# Side-chain replacements in a minibinder against a P-II family nitrogen regulator

The target is a bacterial P-II family nitrogen regulator.

Target sequence: MKEIKAFIRPNMLDAVLRALHEHPAFPGVTVLSVRGFGKVADRGPGTGYDTTEMAKLECIVDDEMADDVAVVIRDNASTGRPGDGKITISTLETVIRIRTGESGSSAIA

Starting binder sequence: SELDPFRVRIASGRNRRGRVTMYNAILTQDGPITEAQAAAVEALARRIQERFDVDVPAKKYPEDGIAILQIRLRQ

All structures and binding effects described here, however reasonable they appear, are computed rather than measured.

## The surfaces around target Met12 and Asn76

With S12M+D64Y, predicted binding is much weaker than for the starting design. Binder position 12 hydrogen-bonds to target Asn76 through its backbone, and methionine preserves this. In a binder loop, Tyr64 keeps the backbone bond to target Arg81 but only rests against target Asn11, to which Asp64 makes a hydrogen bond. Losing that polar link is a plausible cause, although the replacements are not tested separately.

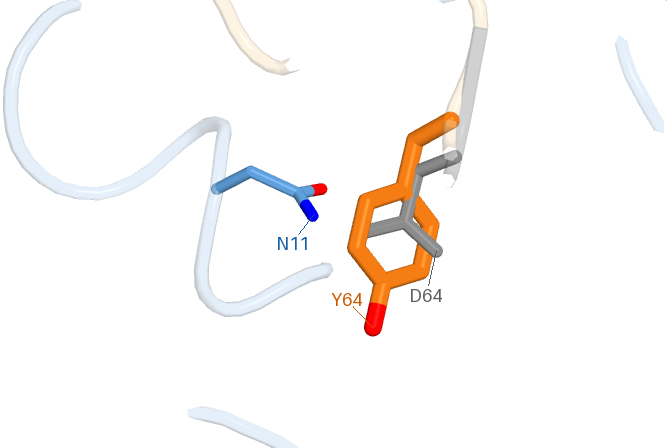
D64Y beside target Asn11, with the old side chain in gray, the new one in orange and target residues in blue. Throughout, dashed lines are the polar contacts of just the one model drawn; the discussion ignores those that don't recur across predictions.

I66E is strongly disfavored by the calculation. Binder Ile66, on the fourth strand, lies against target Met12 and Arg81, whereas the glutamate variant cannot be placed reliably. The cost of burying a carboxylate beside methionine probably outweighs any attraction to the arginine.

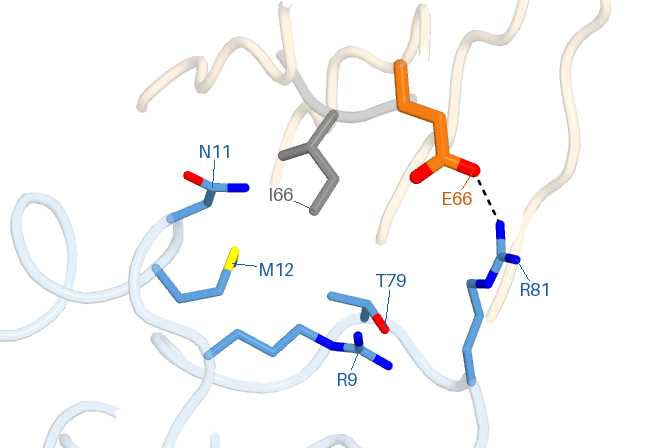
I66E among target Arg9, Asn11, Met12, Thr79 and Arg81.

A11N comes out far behind the starting design in the prediction. Binder Ala11, on the first strand, fits against target Asp75 and Asn76. With asparagine no dependable complex emerges, suggesting that a space suited to a methyl group cannot take a larger, polar amide.

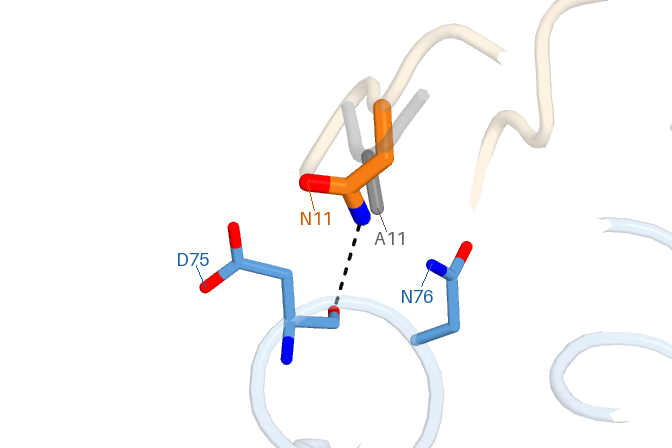
A11N next to target Asp75 and Asn76.

The T28Q+I66Y variant is predicted to bind far more weakly. Binder Thr28 normally touches target Thr79, and binder Ile66 meets target Met12 and Arg81. Both compact, branched side chains give way to longer ones that may crowd this patch, but the variant's binding mode is too uncertain to confirm it.

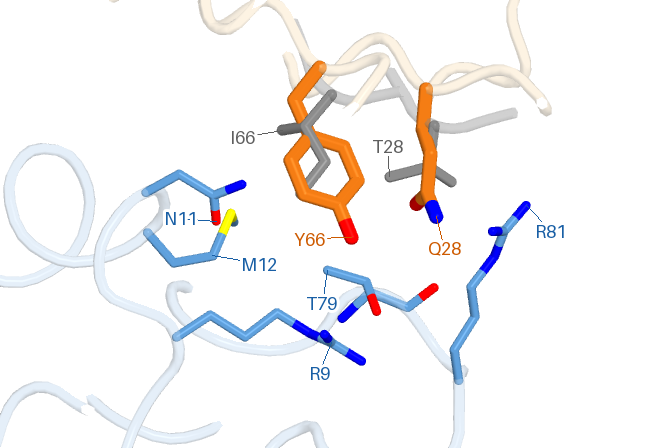
T28Q+I66Y with target Arg9, Asn11, Met12, Thr79 and Arg81.

For A11Y+D64S, predicted binding is greatly reduced. An aromatic ring replaces the methyl group facing target Asp75 and Asn76, and a shorter serine replaces the aspartate that bonds to target Asn11. Either crowding or a lost hydrogen bond could explain why no reliable arrangement is found.

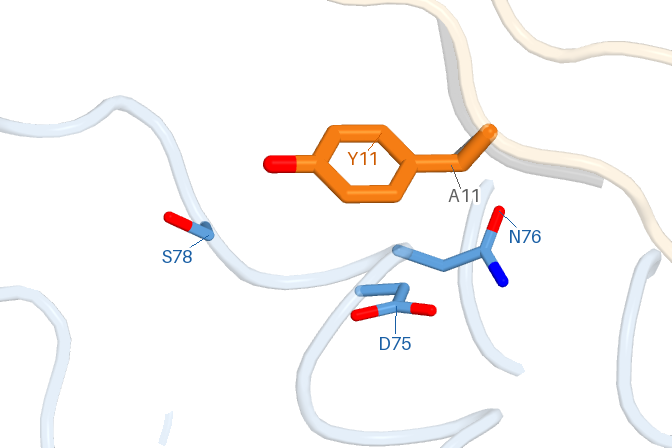
A11Y near target Asp75, Asn76 and Ser78, with the variant superimposed on the earlier design's pose.

Q29D+I68L is disfavored by the calculation. Binder position 29 retains its backbone hydrogen bond to target Arg81. Binder Ile68 contacts target Met12 and Ala15, whereas leucine reaches only Met12. The shifted branch may fit the helix less well, though the new charge at binder position 29 could also contribute.

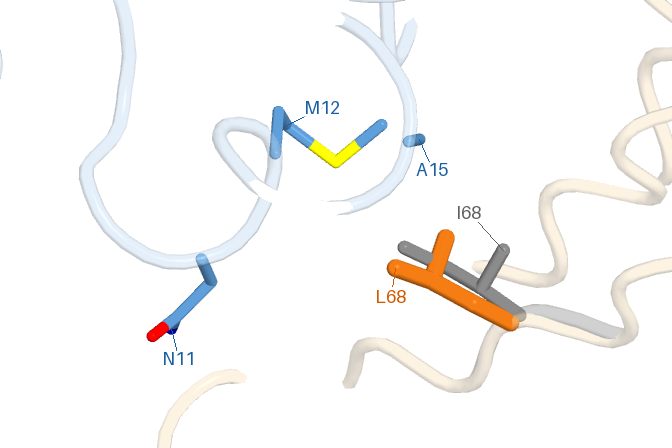
I68L facing target Asn11, Met12 and Ala15.

## The target helix from Asn11 to Glu22

G13W makes predicted binding much weaker than that of the starting design, which is still the current lead. Binder Gly13 only grazes target Ala19 and Glu22, and the tryptophan variant has no well-defined placement. Sparse contact at a glycine does not necessarily mean that there is room for an indole ring.

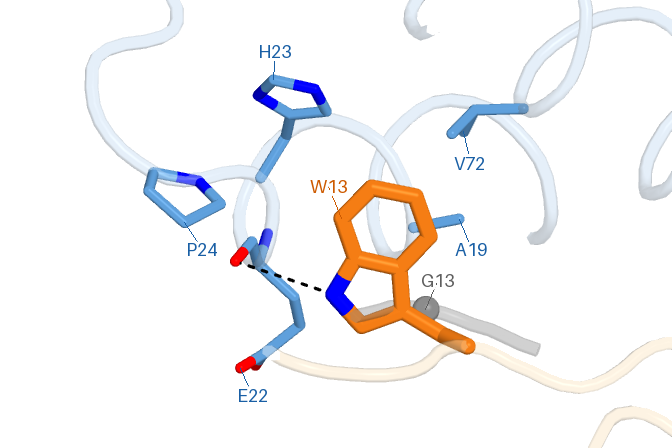
G13W amid target Ala19, Glu22, His23, Pro24 and Val72.

R9M+I68K falls far behind in the prediction. Methionine lacks the polar group with which binder Arg9 bonds to the backbone of target Asp75 and Ser78. Lysine puts a charge where binder Ile68 covers the nonpolar target Met12 and Ala15. Either change could be damaging, and the modelled complex is too uncertain to distinguish them.

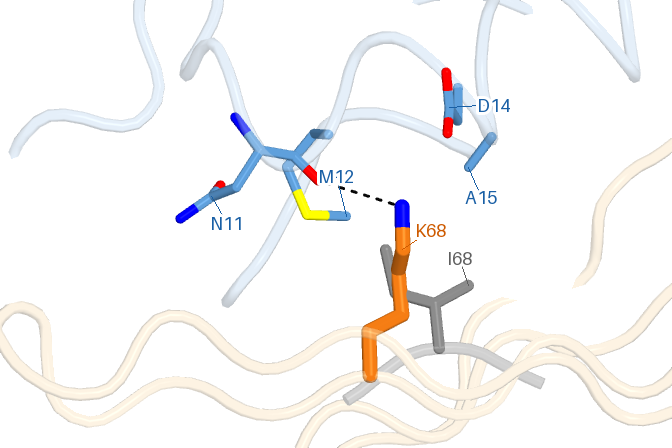
I68K beside target Asn11, Met12, Asp14 and Ala15.

The calculation strongly disfavors M22F. Binder Met22, on the second strand, lies over target Ala19 and Glu22, and phenylalanine additionally reaches target Arg18. However, binder Ser12 loses its backbone bond to target Asn76, and binder Asn24 loses both its hydrogen bond and its packing with target Ala15. The rigid ring seems to gain local contact by displacing its neighbors.

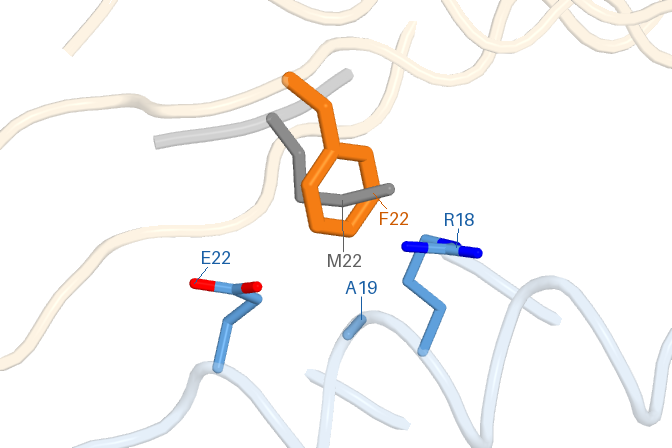
M22F against target Arg18, Ala19 and Glu22.

N24D+I66R is predicted to bind much more weakly. Binder Asn24 hydrogen-bonds to target Asn76 and to the backbone of target Ala15, and aspartate cannot act as a donor in its place. Arginine at binder position 66 brings positive charge toward target Met12 and Arg81. Both are plausible liabilities, but there is no trustworthy complex to inspect.

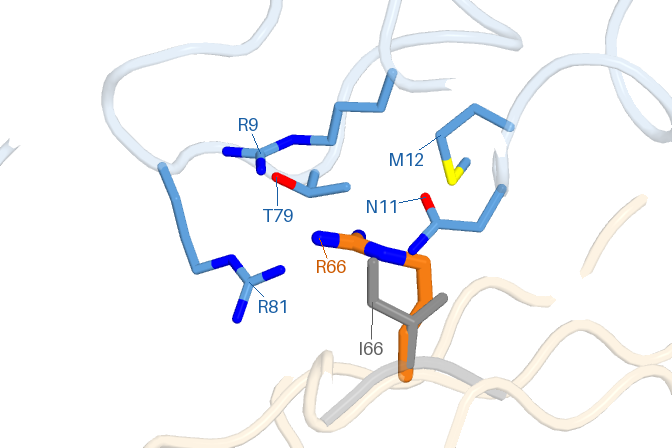
I66R near target Asn11, Met12, Thr79 and Arg81, with the variant overlaid on the earlier design's pose.

With N15D+Q70E, predicted binding is stronger. Binder Gln70 hydrogen-bonds to target Asp14, whereas Glu70 lies along target Arg18 and forms a salt bridge with it. Binder loop position 15 remains peripheral, and binder Arg9 trades its bond to the backbone of target Asp75 for one to target Ser78. The salt bridge is an appealing explanation, especially as target Arg18 also faces the like-charged binder Arg72, but its effect is not isolated. Both replacements are carried forward in the current lead.

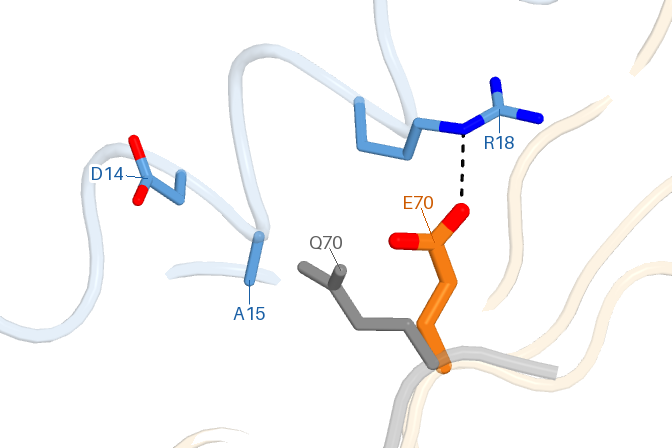
Q70E with target Asp14, Ala15 and Arg18.

## The interface near target Arg81 and His23

S12K+I66L comes out ahead of the current lead in the prediction, and both replacements are kept. Binder Lys12 preserves the backbone bond to target Asn76. Binder Ile66, which by now rests only on target Met12, becomes a leucine that also reaches target Asn11. Meanwhile, binder Ile26 leaves target Asn76, and binder Gln29 loses its backbone bond to target Arg81. Leucine may offer a better shape while staying aliphatic, although the lysine could share the credit.

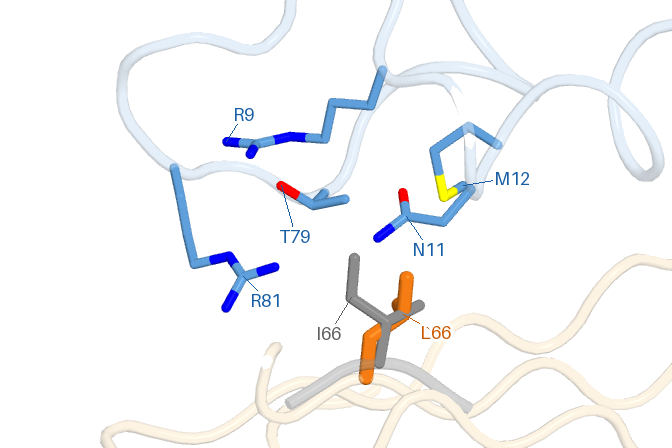
I66L among target Arg9, Asn11, Met12, Thr79 and Arg81.

Predicted binding is sharply reduced by D15H. Binder Asp15 skims target Glu22 and His23, while histidine instead brushes target Val71, and binder Arg9 no longer rests against target Ser78. The loop may shift, but these marginal contacts do not explain so large an effect.

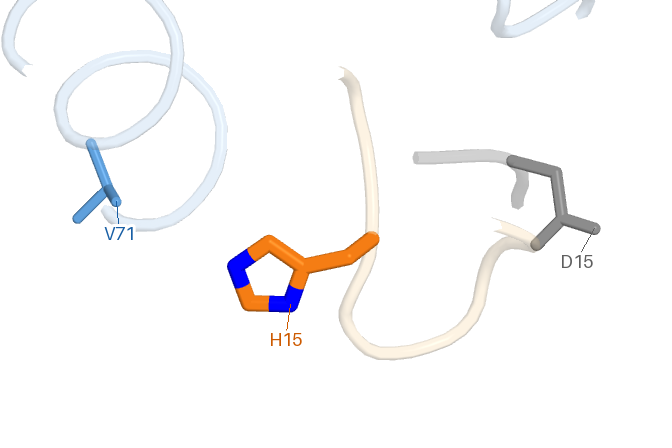
D15H near target Val71, with the previous binder superimposed on the new pose.

G65D is heavily disfavored by the calculation. Either residue at this binder position has only glancing contact with target Arg81, and binder Ile26 even regains target Asn76. The contacts offer no explanation; glycine may permit a backbone conformation needed where the loop enters the fourth strand.

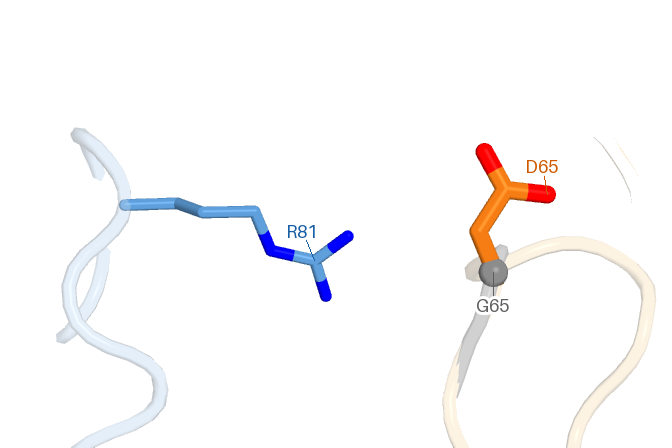
G65D beside target Arg81.

## The binder strands across the target helices

The M22L variant is predicted to bind more tightly and becomes the current lead. Binder Leu22 touches target Arg18, Ala19 and Glu22, as methionine does in the preceding lead. Binder Lys12 gains a backbone bond to target Asp75, although binder Lys59 moves near the like-charged target Arg18. Leucine appears to cover this patch while letting neighboring strands settle, which the bulkier phenylalanine seems to prevent.

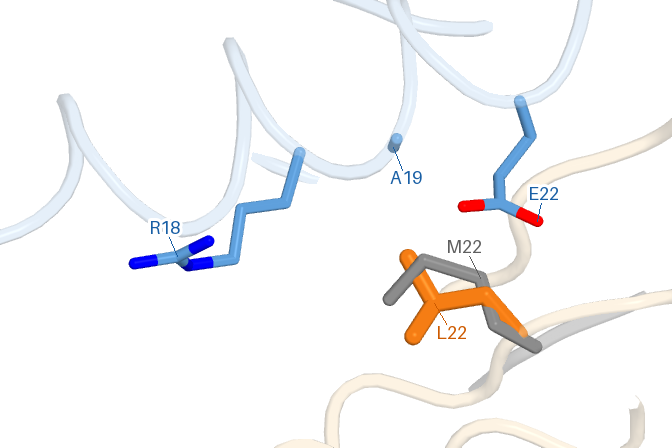
M22L against target Arg18, Ala19 and Glu22.

A11N, now made in the current lead, again gives much weaker predicted binding. The close fit of binder Ala11 against target Asp75 and Asn76 gives way to an unreliable complex. The same result in two backgrounds supports a local limit on side-chain size.

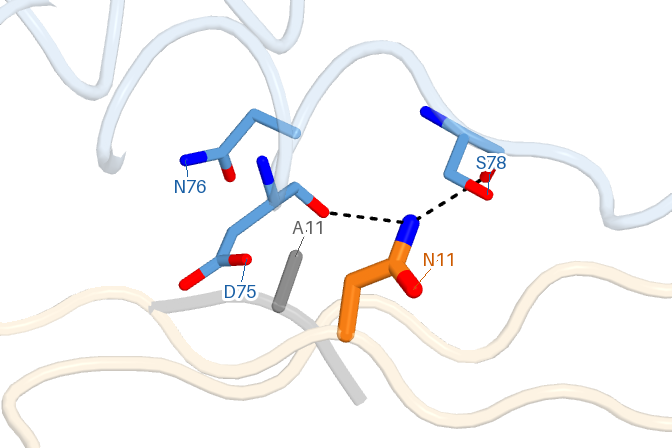
A11N with target Asp75, Asn76 and Ser78.

R14H+T21Y ends up far behind in the prediction. Binder Thr21 hydrogen-bonds to target Glu22, whereas tyrosine lies against target Ala19 and Glu22 and bonds to the backbone of target Ala19 and His23. Binder position 14 moves from the fringe of target Glu22 and His23 onto target Val72. Binder Arg16 loses target His23 and gains target Asp68, while binder Leu22 loses target Glu22. The new contacts apparently fail to repay this rearrangement, which cannot be assigned to either replacement alone.

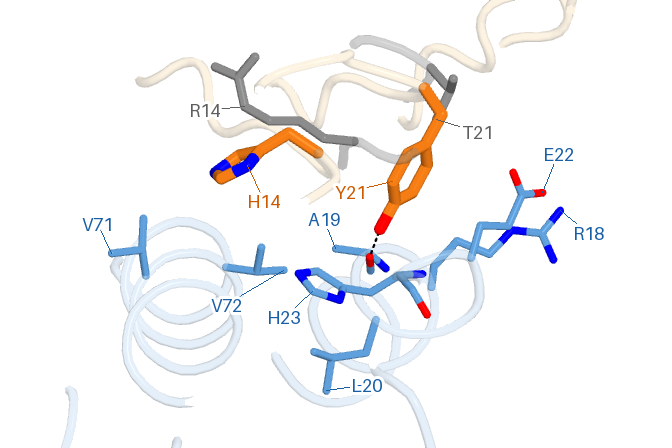
R14H+T21Y among target Arg18, Ala19, Glu22, His23, Val71 and Val72.

For R7Y+N24F, predicted binding is far weaker. Binder Arg7 scarcely reaches target Arg81, but binder Asn24 links target Ala15 and Asn76 through hydrogen bonds that a phenyl ring cannot make. N24F is thus the likelier cause, though it is not isolated and the variant's placement is uncertain.

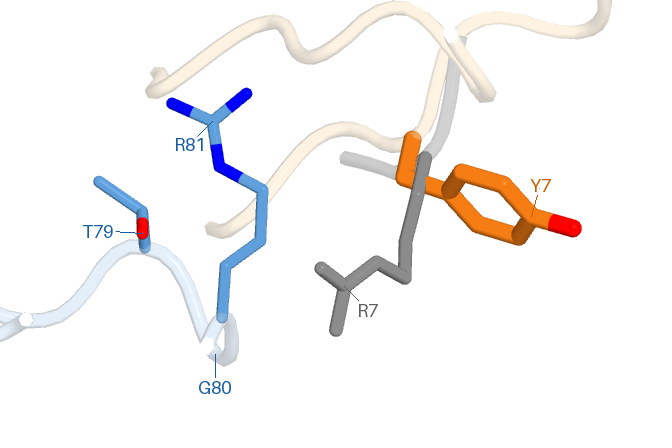
R7Y near target Thr79, Gly80 and Arg81, with the variant overlaid on the earlier design's pose.

Y61F reduces predicted binding. Either ring on the binder's third strand rests against target Asn11. Elsewhere, binder Lys59 gains packing with target Asp14 and withdraws from target Arg18, and binder Arg16 loses target His23. No interface hydrogen bond is modelled for the tyrosine hydroxyl, so its advantage is not clearly explained.

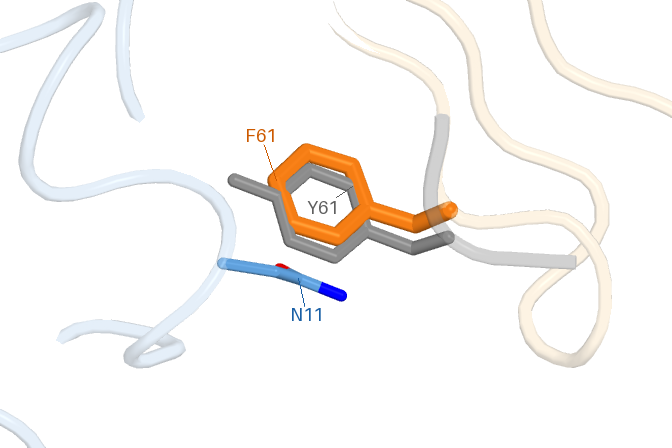
Y61F beside target Asn11.

## The interface as a whole

The best design overall carries S12K+N15D+M22L+I66L+Q70E. It is predicted to bind much more tightly than the starting design, and its interface is modelled with confidence.

Final binder sequence: SELDPFRVRIAKGRDRRGRVTLYNAILTQDGPITEAQAAAVEALARRIQERFDVDVPAKKYPEDGLAILEIRLRQ

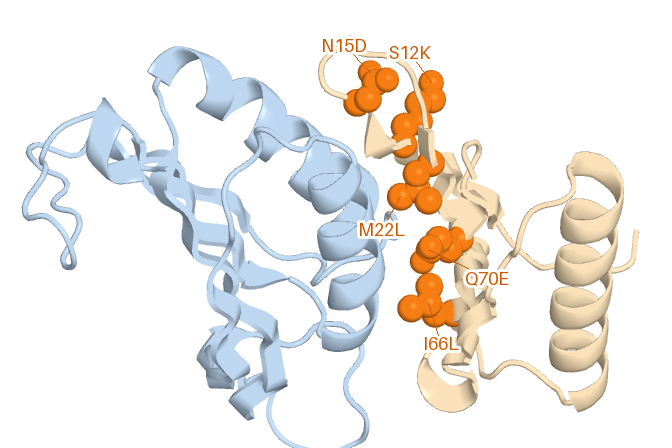
The final complex, with the target in pale blue, the binder in pale orange and side chains that differ from the start as orange spheres.

The predictions favor medium-sized aliphatic side chains along the target helix: binder Ile26, Leu66 and Ile68 around target Met12, and binder Leu22 over target Arg18, Ala19 and Glu22. Of the retained replacements, only M22L is shown to be favored on its own.

Around these, the favored design keeps specific polar partners. Binder Asn24 bridges target Ala15 and Asn76, and binder Arg9, Thr21 and Asp64 bond to target Ser78, Glu22 and Asn11, respectively. The backbone of binder Lys12 engages target Asp75 and Asn76, while binder Lys59 and Glu70 complement the charges of target Asp14 and Arg18.

The predictions also favor keeping binder Ala11, Gly13 and Gly65 small, Tyr61 over phenylalanine, and Asp15 over histidine. They argue against charges at binder positions 66 and 68 and aromatic rings at 21, 22, 24, 64 and 66, although much of that evidence comes from paired replacements. Added bulk is best avoided wherever it gains local contact at the expense of the surrounding hydrogen bonds.